User: The target is the DUF4878 domain-containing protein from Paenibacillus montaniterrae.

Target sequence: MGLALLKMRHSMHRKPREGKLDWDNIEAAGVEDELVETIISLFKTVEANDYEAHSAFMYDPSTADLSLIGPYILAVTKLEADQSRLSAVIDEYSLSEISTDVEIVKITMLTSSTDGESSSSFDFVFIKTDGQWKLYKIQ

Starting minibinder: NRLEFVLNYFSSEKFRDLALEFYRELERAEESGDASVEALKEIARQFKERLREVVKQAGPNASFDKFVMLTMIDEVENLQ

Predicted structure:
Amino acid sequence: MGLALLKMRHSMHRKPREGKLDWDNIEAAGVEDELVETIISLFKTVEANDYEAHSAFMYDPSTADLSLIGPYILAVTKLEADQSRLSAVIDEYSLSEISTDVEIVKITMLTSSTDGESSSSFDFVFIKTDGQWKLYKIQ
Amino acid sequence: NRLEFVLNYFSSEKFRDLALEFYRELERAEESGDASVEALKEIARQFKERLREVVKQAGPNASFDKFVMLTMIDEVENLQ
Repeated sequence: MGLALLKMRHSMHRKPREGKLDWDNIEAAGVEDELVETIISLFKTVEANDYEAHSAFMYDPSTADLSLIGPYILAVTKLEADQSRLSAVIDEYSLSEISTDVEIVKITMLTSSTDGESSSSFDFVFIKTDGQWKLYKIQ
Repeated sequence: NRLEFVLNYFSSEKFRDLALEFYRELERAEESGDASVEALKEIARQFKERLREVVKQAGPNASFDKFVMLTMIDEVENLQ
């Protein structure tokens, strides 16, 4: 009883994902090549359960961490740049104080639930710090 | 620190407050030493109902917070 709950507390955001992501047929629209490569590398660390490598893609590993949802991601299917919310997101998080390069990528993925599989899209906020793209927040 | 994680991870205050309360209820149950797996699952069921109320009050911009909360609840519901 206590061991299982302790294990849950330690792994709630770092539960190992099982199996491989389906990498076939990823579409990219409006996202620069360097950021596309960063996103693919990031999700490959999730696929590999390599949490040390994973955390290196995070601006702040304590606040943005894909391991919480990794077990529920079956595929990444589309990457779309989103310019319409960019200034609002920059203002909401005061991002101009920490970076001059901010991009929002809507990432579409196939996700699992108790009711089966569904297609879900979430907004990934990336900032460039010290010449590297880092994940700041997911919305 | 798990509390800092919850405070920083969620974007919506309503989802953040719900997730924090869920985490504290689980923590309290563990610290008591008397929590059965069924008691933990009952906490998860109660918070699934509360999540439905929060979703009704939330706008369309909280889809990721809802998804994360559902995964946290699901992991407890499926404890063995």

Every structure and effect on binding here is computed by a predictive model, not measured.

What does Y23F do in the first round?

Model: The binder's Tyr23, in helix 2, has no consistent target contact. The change is predicted to be neutral. The pose shifts, but Phe23 finds no lasting partner either, and the starting design remains the template.

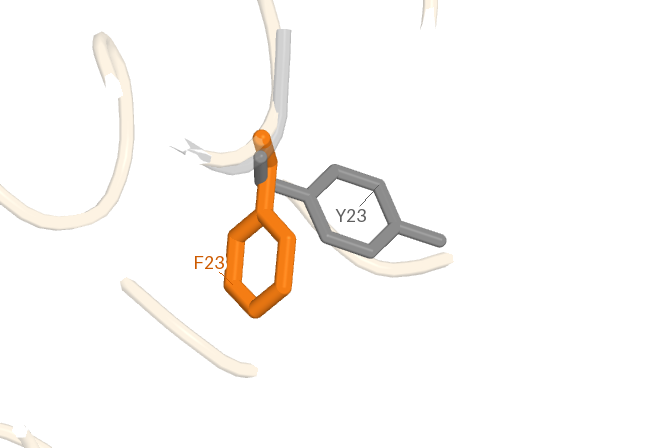
Y23F, with no target residue near enough to draw; close-ups show old side chains in gray, new ones in orange and target residues in blue. Each close-up shows one of several predicted models, with close polar atoms joined by dashes; the text goes by what most predictions agree on, which may be fewer bonds.

User: What about R2F, Y9R and F64Y together?

Model: In binder helix 1, Arg2 grazes target Met8, Arg9 and Met12, while Tyr9 touches target Thr63 and makes a backbone hydrogen bond to Lys137. In helix 4, Phe64 rests against target Ile69, Phe122, Ile138 and Gln139. The variant scores far below the template. No reliable pose emerges, and no single change can be blamed.

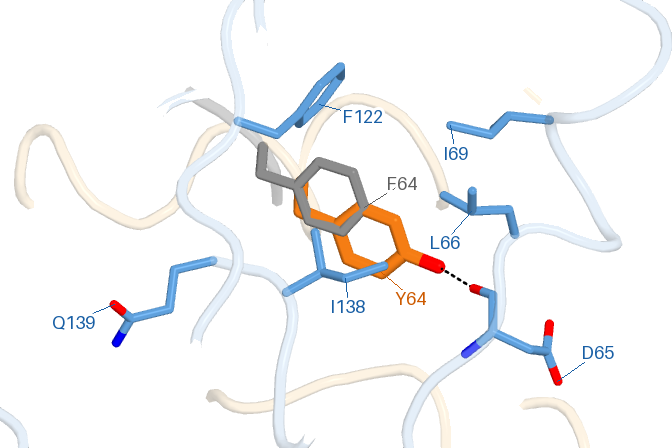
F64Y beside target Ile69, Phe122, Ile138 and Gln139.

User: And F64Y with N8S?

Model: Binder Asn8 hydrogen-bonds through its backbone to target Lys137, and Phe64 occupies that largely hydrophobic patch. The pair is predicted to be strongly deleterious, leaving the pose uncertain. Burying a tyrosine hydroxyl may be costly, though N8S could contribute.

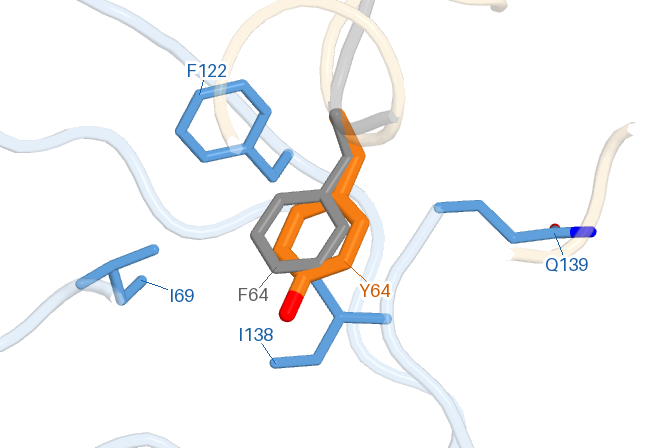
F64Y among target Ile69, Phe122, Ile138 and Gln139.

User: What does E27Q do?

Model: Glu27, in binder helix 2, lacks a stable target partner. Removing its charge is predicted to be neutral, so the template stays. The pose moves, but Gln27 is equally unengaged.

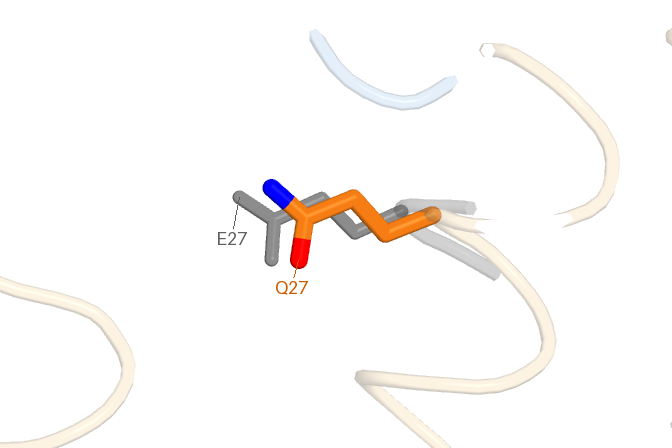
E27Q, with no target residue close enough to show.

User: And R2F alone?

Model: Binder Arg2 only brushes the target helix bearing Met8, Arg9 and Met12. Replacing it is predicted to weaken binding greatly. The binder has no dependable placement, which such light contacts do not explain.

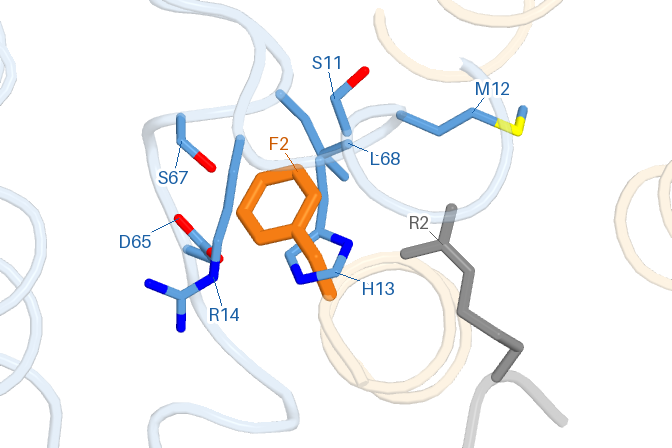
R2F with target Met12, His13, Asp65 and Leu68.

User: How do L40M and F64N fare?

Model: Leu40, in binder helix 3, touches target Leu5, and binder Phe64 covers the patch around target Ile69. This pair scores far below the template, without a trustworthy pose. A small polar amide plausibly suits that patch poorly, but its effect is not isolated.

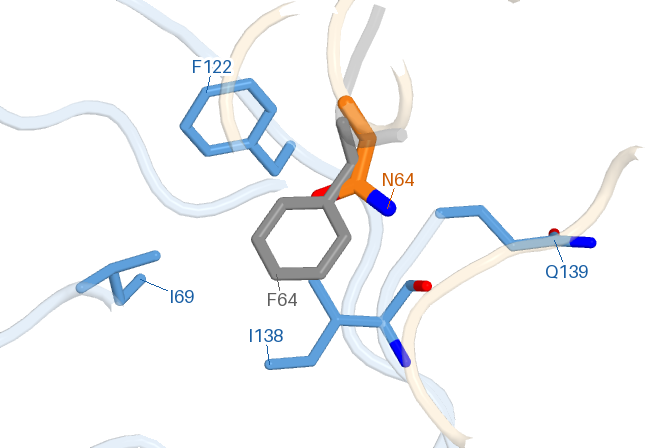
F64N near target Ile69, Phe122, Ile138 and Gln139.

User: What happens with F5R, N8R and L70Q?

Model: Binder Phe5 lies against target Asp65 and Leu68, Asn8 bonds to target Lys137, and Leu70 has no regular partner. The combination is predicted to be beneficial and becomes the template. Binder Arg5 forms a salt bridge with target Asp65, despite the like charge of target Arg14 nearby. Binder Arg8 keeps the backbone bond and reaches target Ser62, while Gln70 stays free. Charge pairing is a likely contributor, though the three changes share the credit.

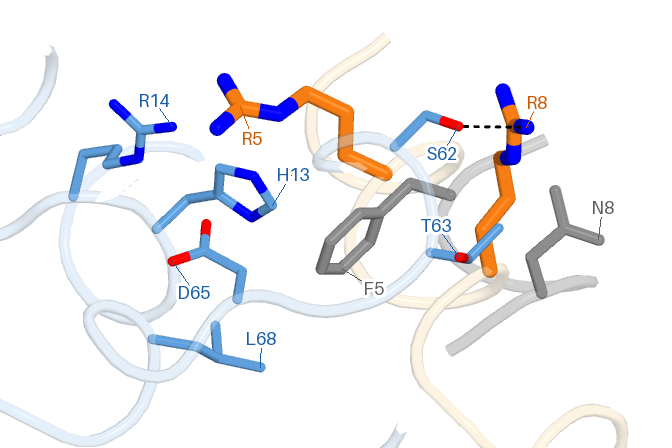
F5R and N8R with target Arg14, Ser62, Asp65 and Leu68.

User: What about Y9A?

Model: Binder Tyr9 now hydrogen-bonds to the backbone of target Pro61 and lies along Ser62 through Asp65 and Leu68. Alanine scores above the template and is carried forward. Its backbone bonds to target Lys137, while binder Arg5 gains target Ser67 and Leu68, and binder Val6 also meets Leu68. Removing the ring may let helix 1 settle better against this loop.

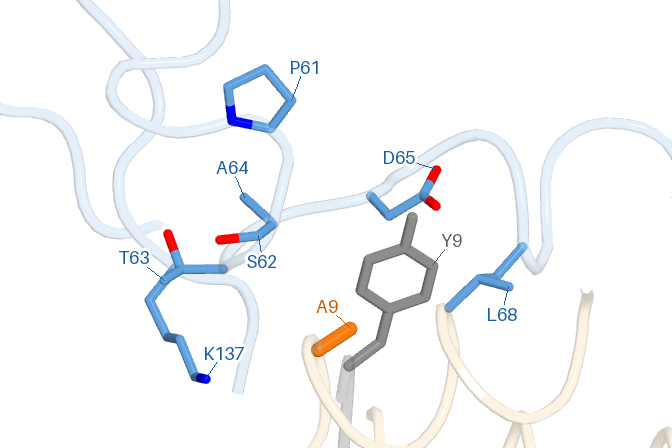
Y9A beside target Pro61 through Asp65, Leu68 and Lys137.

User: And F67L?

Model: Phe67, in binder helix 4, sits against target Ile69, Thr111 and Phe122. Leucine is predicted to be strongly deleterious. It retains Ile69 and Phe122 but loses Thr111, and binder Phe10 loses its backbone bond to target Lys137. The site seems to need the ring's reach as well as its hydrophobicity.

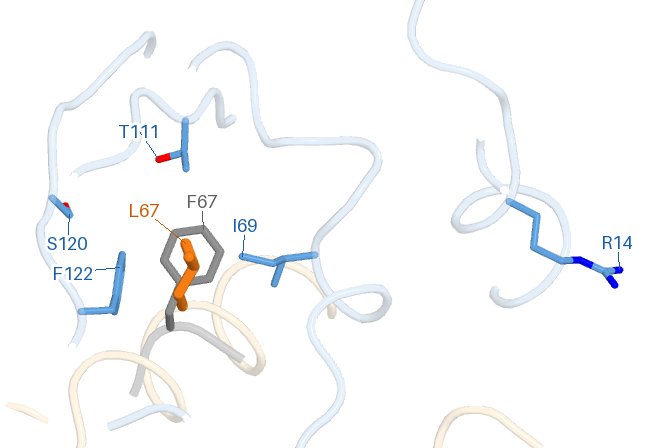
F67L with target Ile69, Thr111 and Phe122.

User: How does the round with F64L, Q70D and T71W go?

Model: Binder Phe64 contacts target Leu68, Ile69, Ile138 and Gln139. Binder Gln70 grazes target Arg14, while Thr71 hydrogen-bonds to that arginine and touches target Tyr72. The trio scores far below the template and yields no reliable pose. Losing one ring and adding a bulkier one elsewhere may spoil the fit of helix 4.

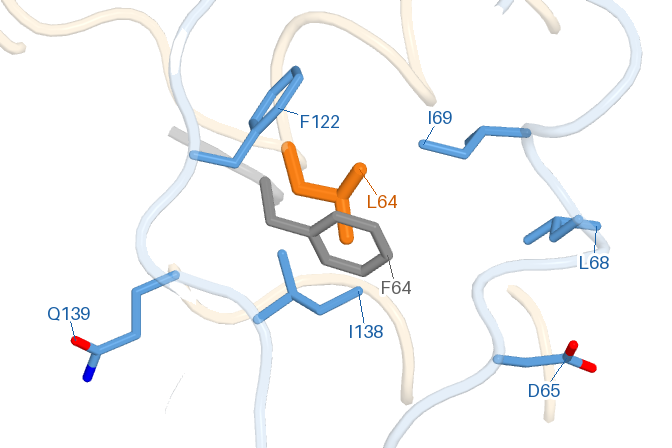
F64L among target Leu68, Ile69, Ile138 and Gln139.

User: What about R5F with L26N?

Model: Binder Arg5 engages target Asp65, Ser67 and Leu68, while Leu26 skims target Met8. The changes are predicted to weaken binding. Binder Asn26 settles against Met8, but Phe5 only grazes Asp65, so the lost salt bridge and hydrogen bond are likely costs.

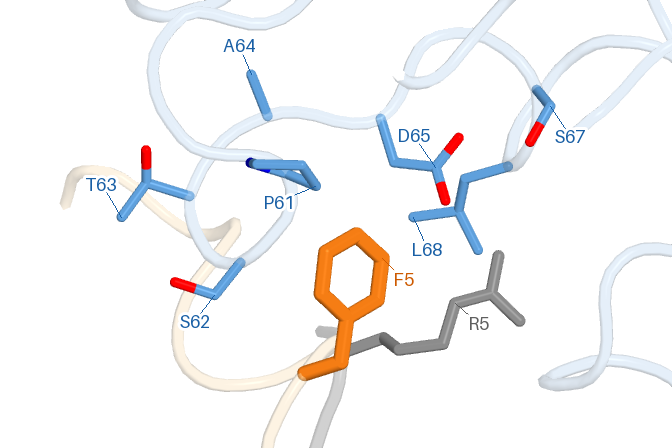
R5F near target Asp65, Ser67 and Leu68.

User: And R5F with S11Y and S63Q?

Model: Binder Arg5 has those same partners, loop residue Ser11 brushes target Tyr93 and Lys137 through Gln139, and binder Ser63 touches target Phe122. This variant scores below the template. In a shifted pose, binder Tyr11 contacts target Ala64, Lys137 and Ile138, and Gln63 keeps Phe122, but Phe5 has no steady partner. The additions may not repay the loss of arginine.

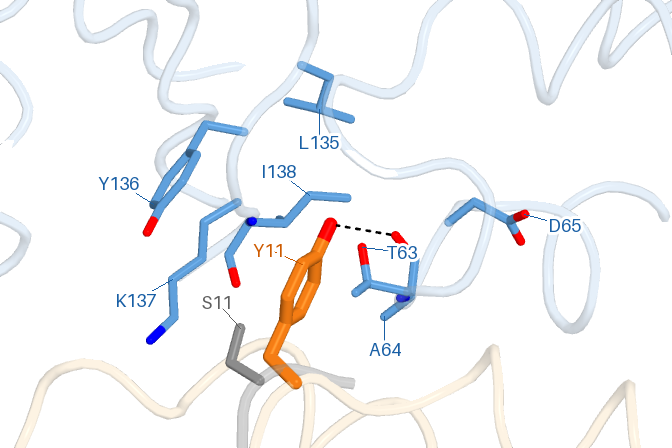
S11Y with target Ala64, Lys137 and Ile138.

User: What does N61H do?

Model: Asn61, in the binder loop before helix 4, lightly touches target Arg85 and Gln139. Histidine is predicted to strengthen binding and joins the template. It lies against target Arg85 and hydrogen-bonds to both Arg85 and Asp123. Its ring probably helps by combining a packing surface with polar nitrogens.

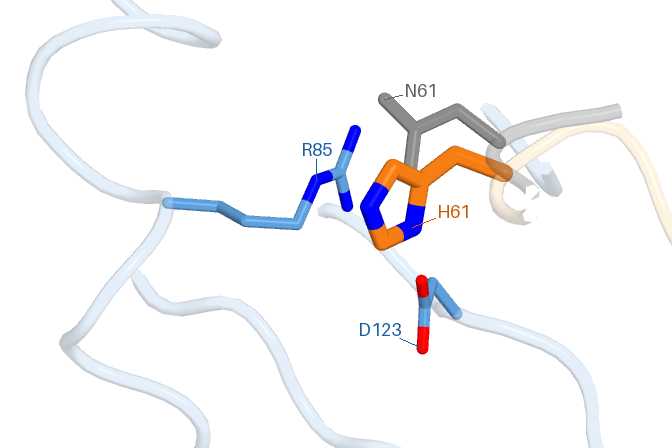
N61H beside target Arg85 and Asp123.

User: And R5E?

Model: Binder Arg5 has a salt bridge to target Asp65 and a hydrogen bond to Ser67. Reversing its charge is predicted to be deleterious. The pose shifts, and glutamate merely brushes target Leu68. This isolated change supports a preference for positive charge opposite Asp65.

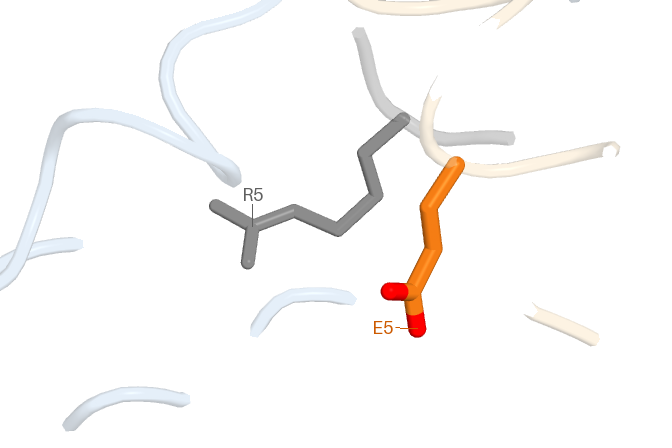
R5E, with no target residue within drawing range.

User: What happens when R2F and Y23F are combined?

Model: Binder Arg2 now sits near the like-charged target Arg9, and Tyr23 touches target Met1. The pair scores above the template and replaces it. Binder Phe2 nestles against target Leu5, Met8, Arg9 and Met12, and Phe23 joins it on Leu5 and Met8. This plausibly relieves repulsion and covers a hydrophobic helix face. On the starting design, R2F was predicted to be strongly deleterious and Y23F neutral, so the gain apparently depends on their pairing, the intervening changes, or both.

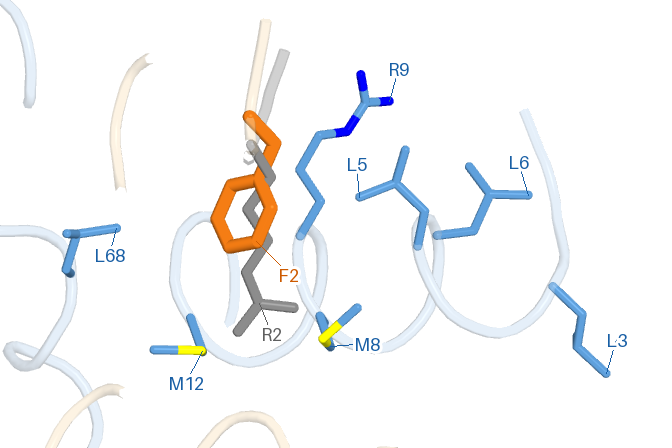
R2F with target Leu5, Met8, Arg9 and Met12.

User: How about F2L and F10H?

Model: Binder Phe2 covers that helix face, and loop residue Phe10 makes a backbone bond to target Lys137. Predicted binding weakens sharply, with no dependable pose. Either phenylalanine could matter, and this round cannot separate them.

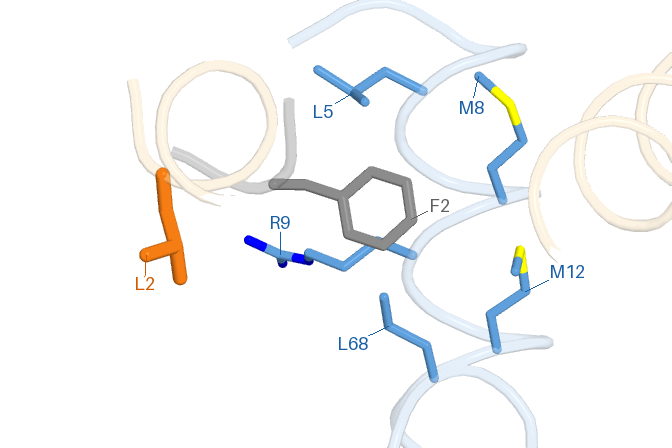
F2L near target Leu5, Met8, Arg9 and Met12.

User: And R5K with F23V?

Model: Binder Arg5 pairs with target Asp65 and hydrogen-bonds to His13 and Ser67, while Phe23 touches target Leu5 and Met8. The variant scores below the template. Lysine keeps the salt bridge but neither hydrogen bond, and valine reaches only Leu5. Either loss could account for the decline.

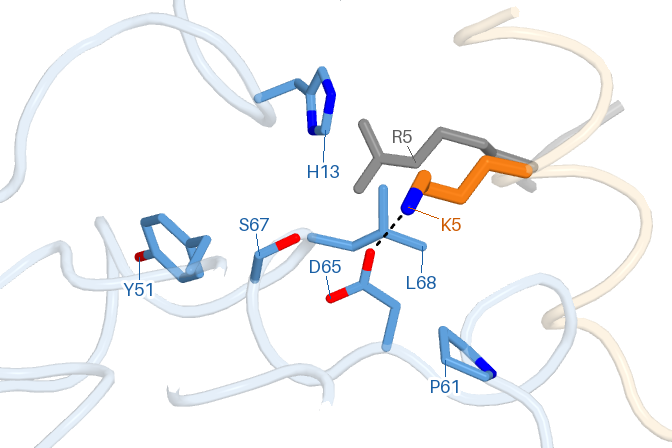
R5K with target His13, Asp65 and Ser67.

User: What about F2N, R5K and H61N?

Model: Binder Phe2 and Arg5 have the contacts just described, and His61 leans on and hydrogen-bonds to target Arg85. The set is predicted to be strongly deleterious. The pose shifts: binder Asn2 has no lasting contact, Lys5 keeps only the salt bridge, and Asn61 only the hydrogen bond. The losses probably add up.

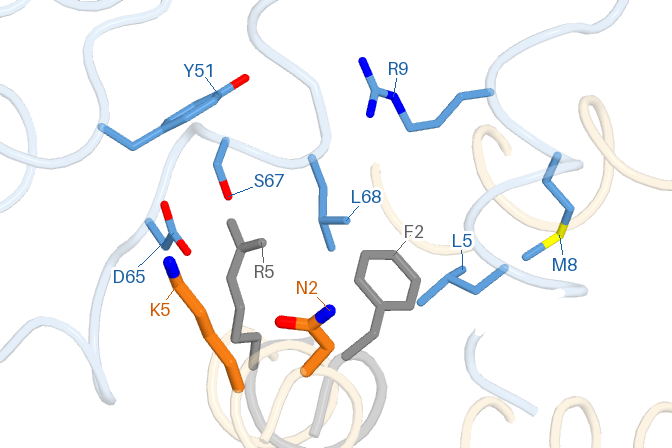
R5K and F2N with target Leu5, Met8, Arg9 and Asp65.

User: And F2A with F64K?

Model: Binder Phe2 spans target Leu5, Met8, Arg9 and Met12, and Phe64 meets target Leu68, Ile69, Ile138 and Gln139. The pair scores far below the template. Alanine touches only target His13, lysine contacts target Phe122 and Ile138, and backbone bonds to target Lys137 disappear. Uncovering both hydrophobic patches is the likely cause.

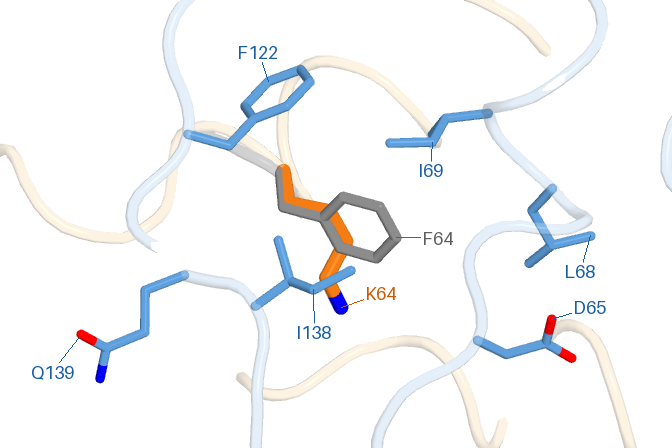
F64K among target Leu68, Ile69, Phe122 and Ile138.

User: Which design is best overall?

Model: The template carrying R2F, F5R, N8R, Y9A, Y23F, N61H and L70Q. It scores far above the start, with a confidently predicted interface.

Final sequence: NFLERVLRAFSSEKFRDLALEFFRELERAEESGDASVEALKEIARQFKERLREVVKQAGPHASFDKFVMQTMIDEVENLQ

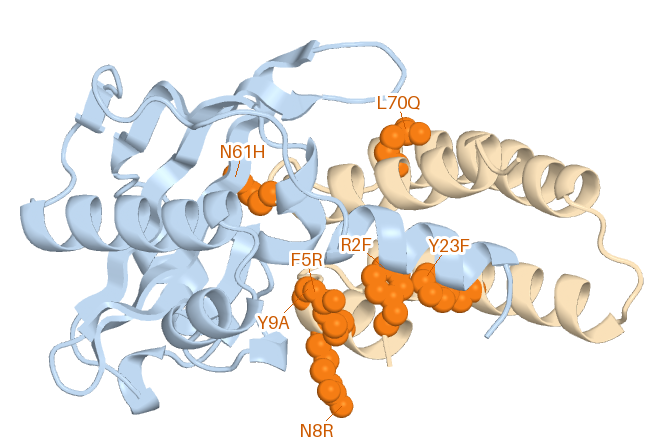
The final complex, with the target pale blue, the binder pale orange and side chains that differ from the start as orange spheres.

User: What does this target want from a binder?

Model: The predictions favor phenylalanines on two hydrophobic surfaces: binder positions 64 and 67 around target Ile69, Phe122 and Ile138, and positions 2 and 23 together around target Leu5 and Met8. The evidence is cleanest at 67, since 64 never changes alone and the benefit at 2 depends on context.

They also favor arginine at binder position 5, pairing with target Asp65 while hydrogen-bonding nearby, a small residue at 9, and histidine at 61 against target Arg85. Binder positions 8 and 10 hold target Lys137 through their backbones.

They disfavor negative charge at 5 and leucine at 67, and every variant replacing Phe64 or the established Phe2 scores far lower. More contact at one position is not always better, as the predicted gain from trimming binder Tyr9 shows.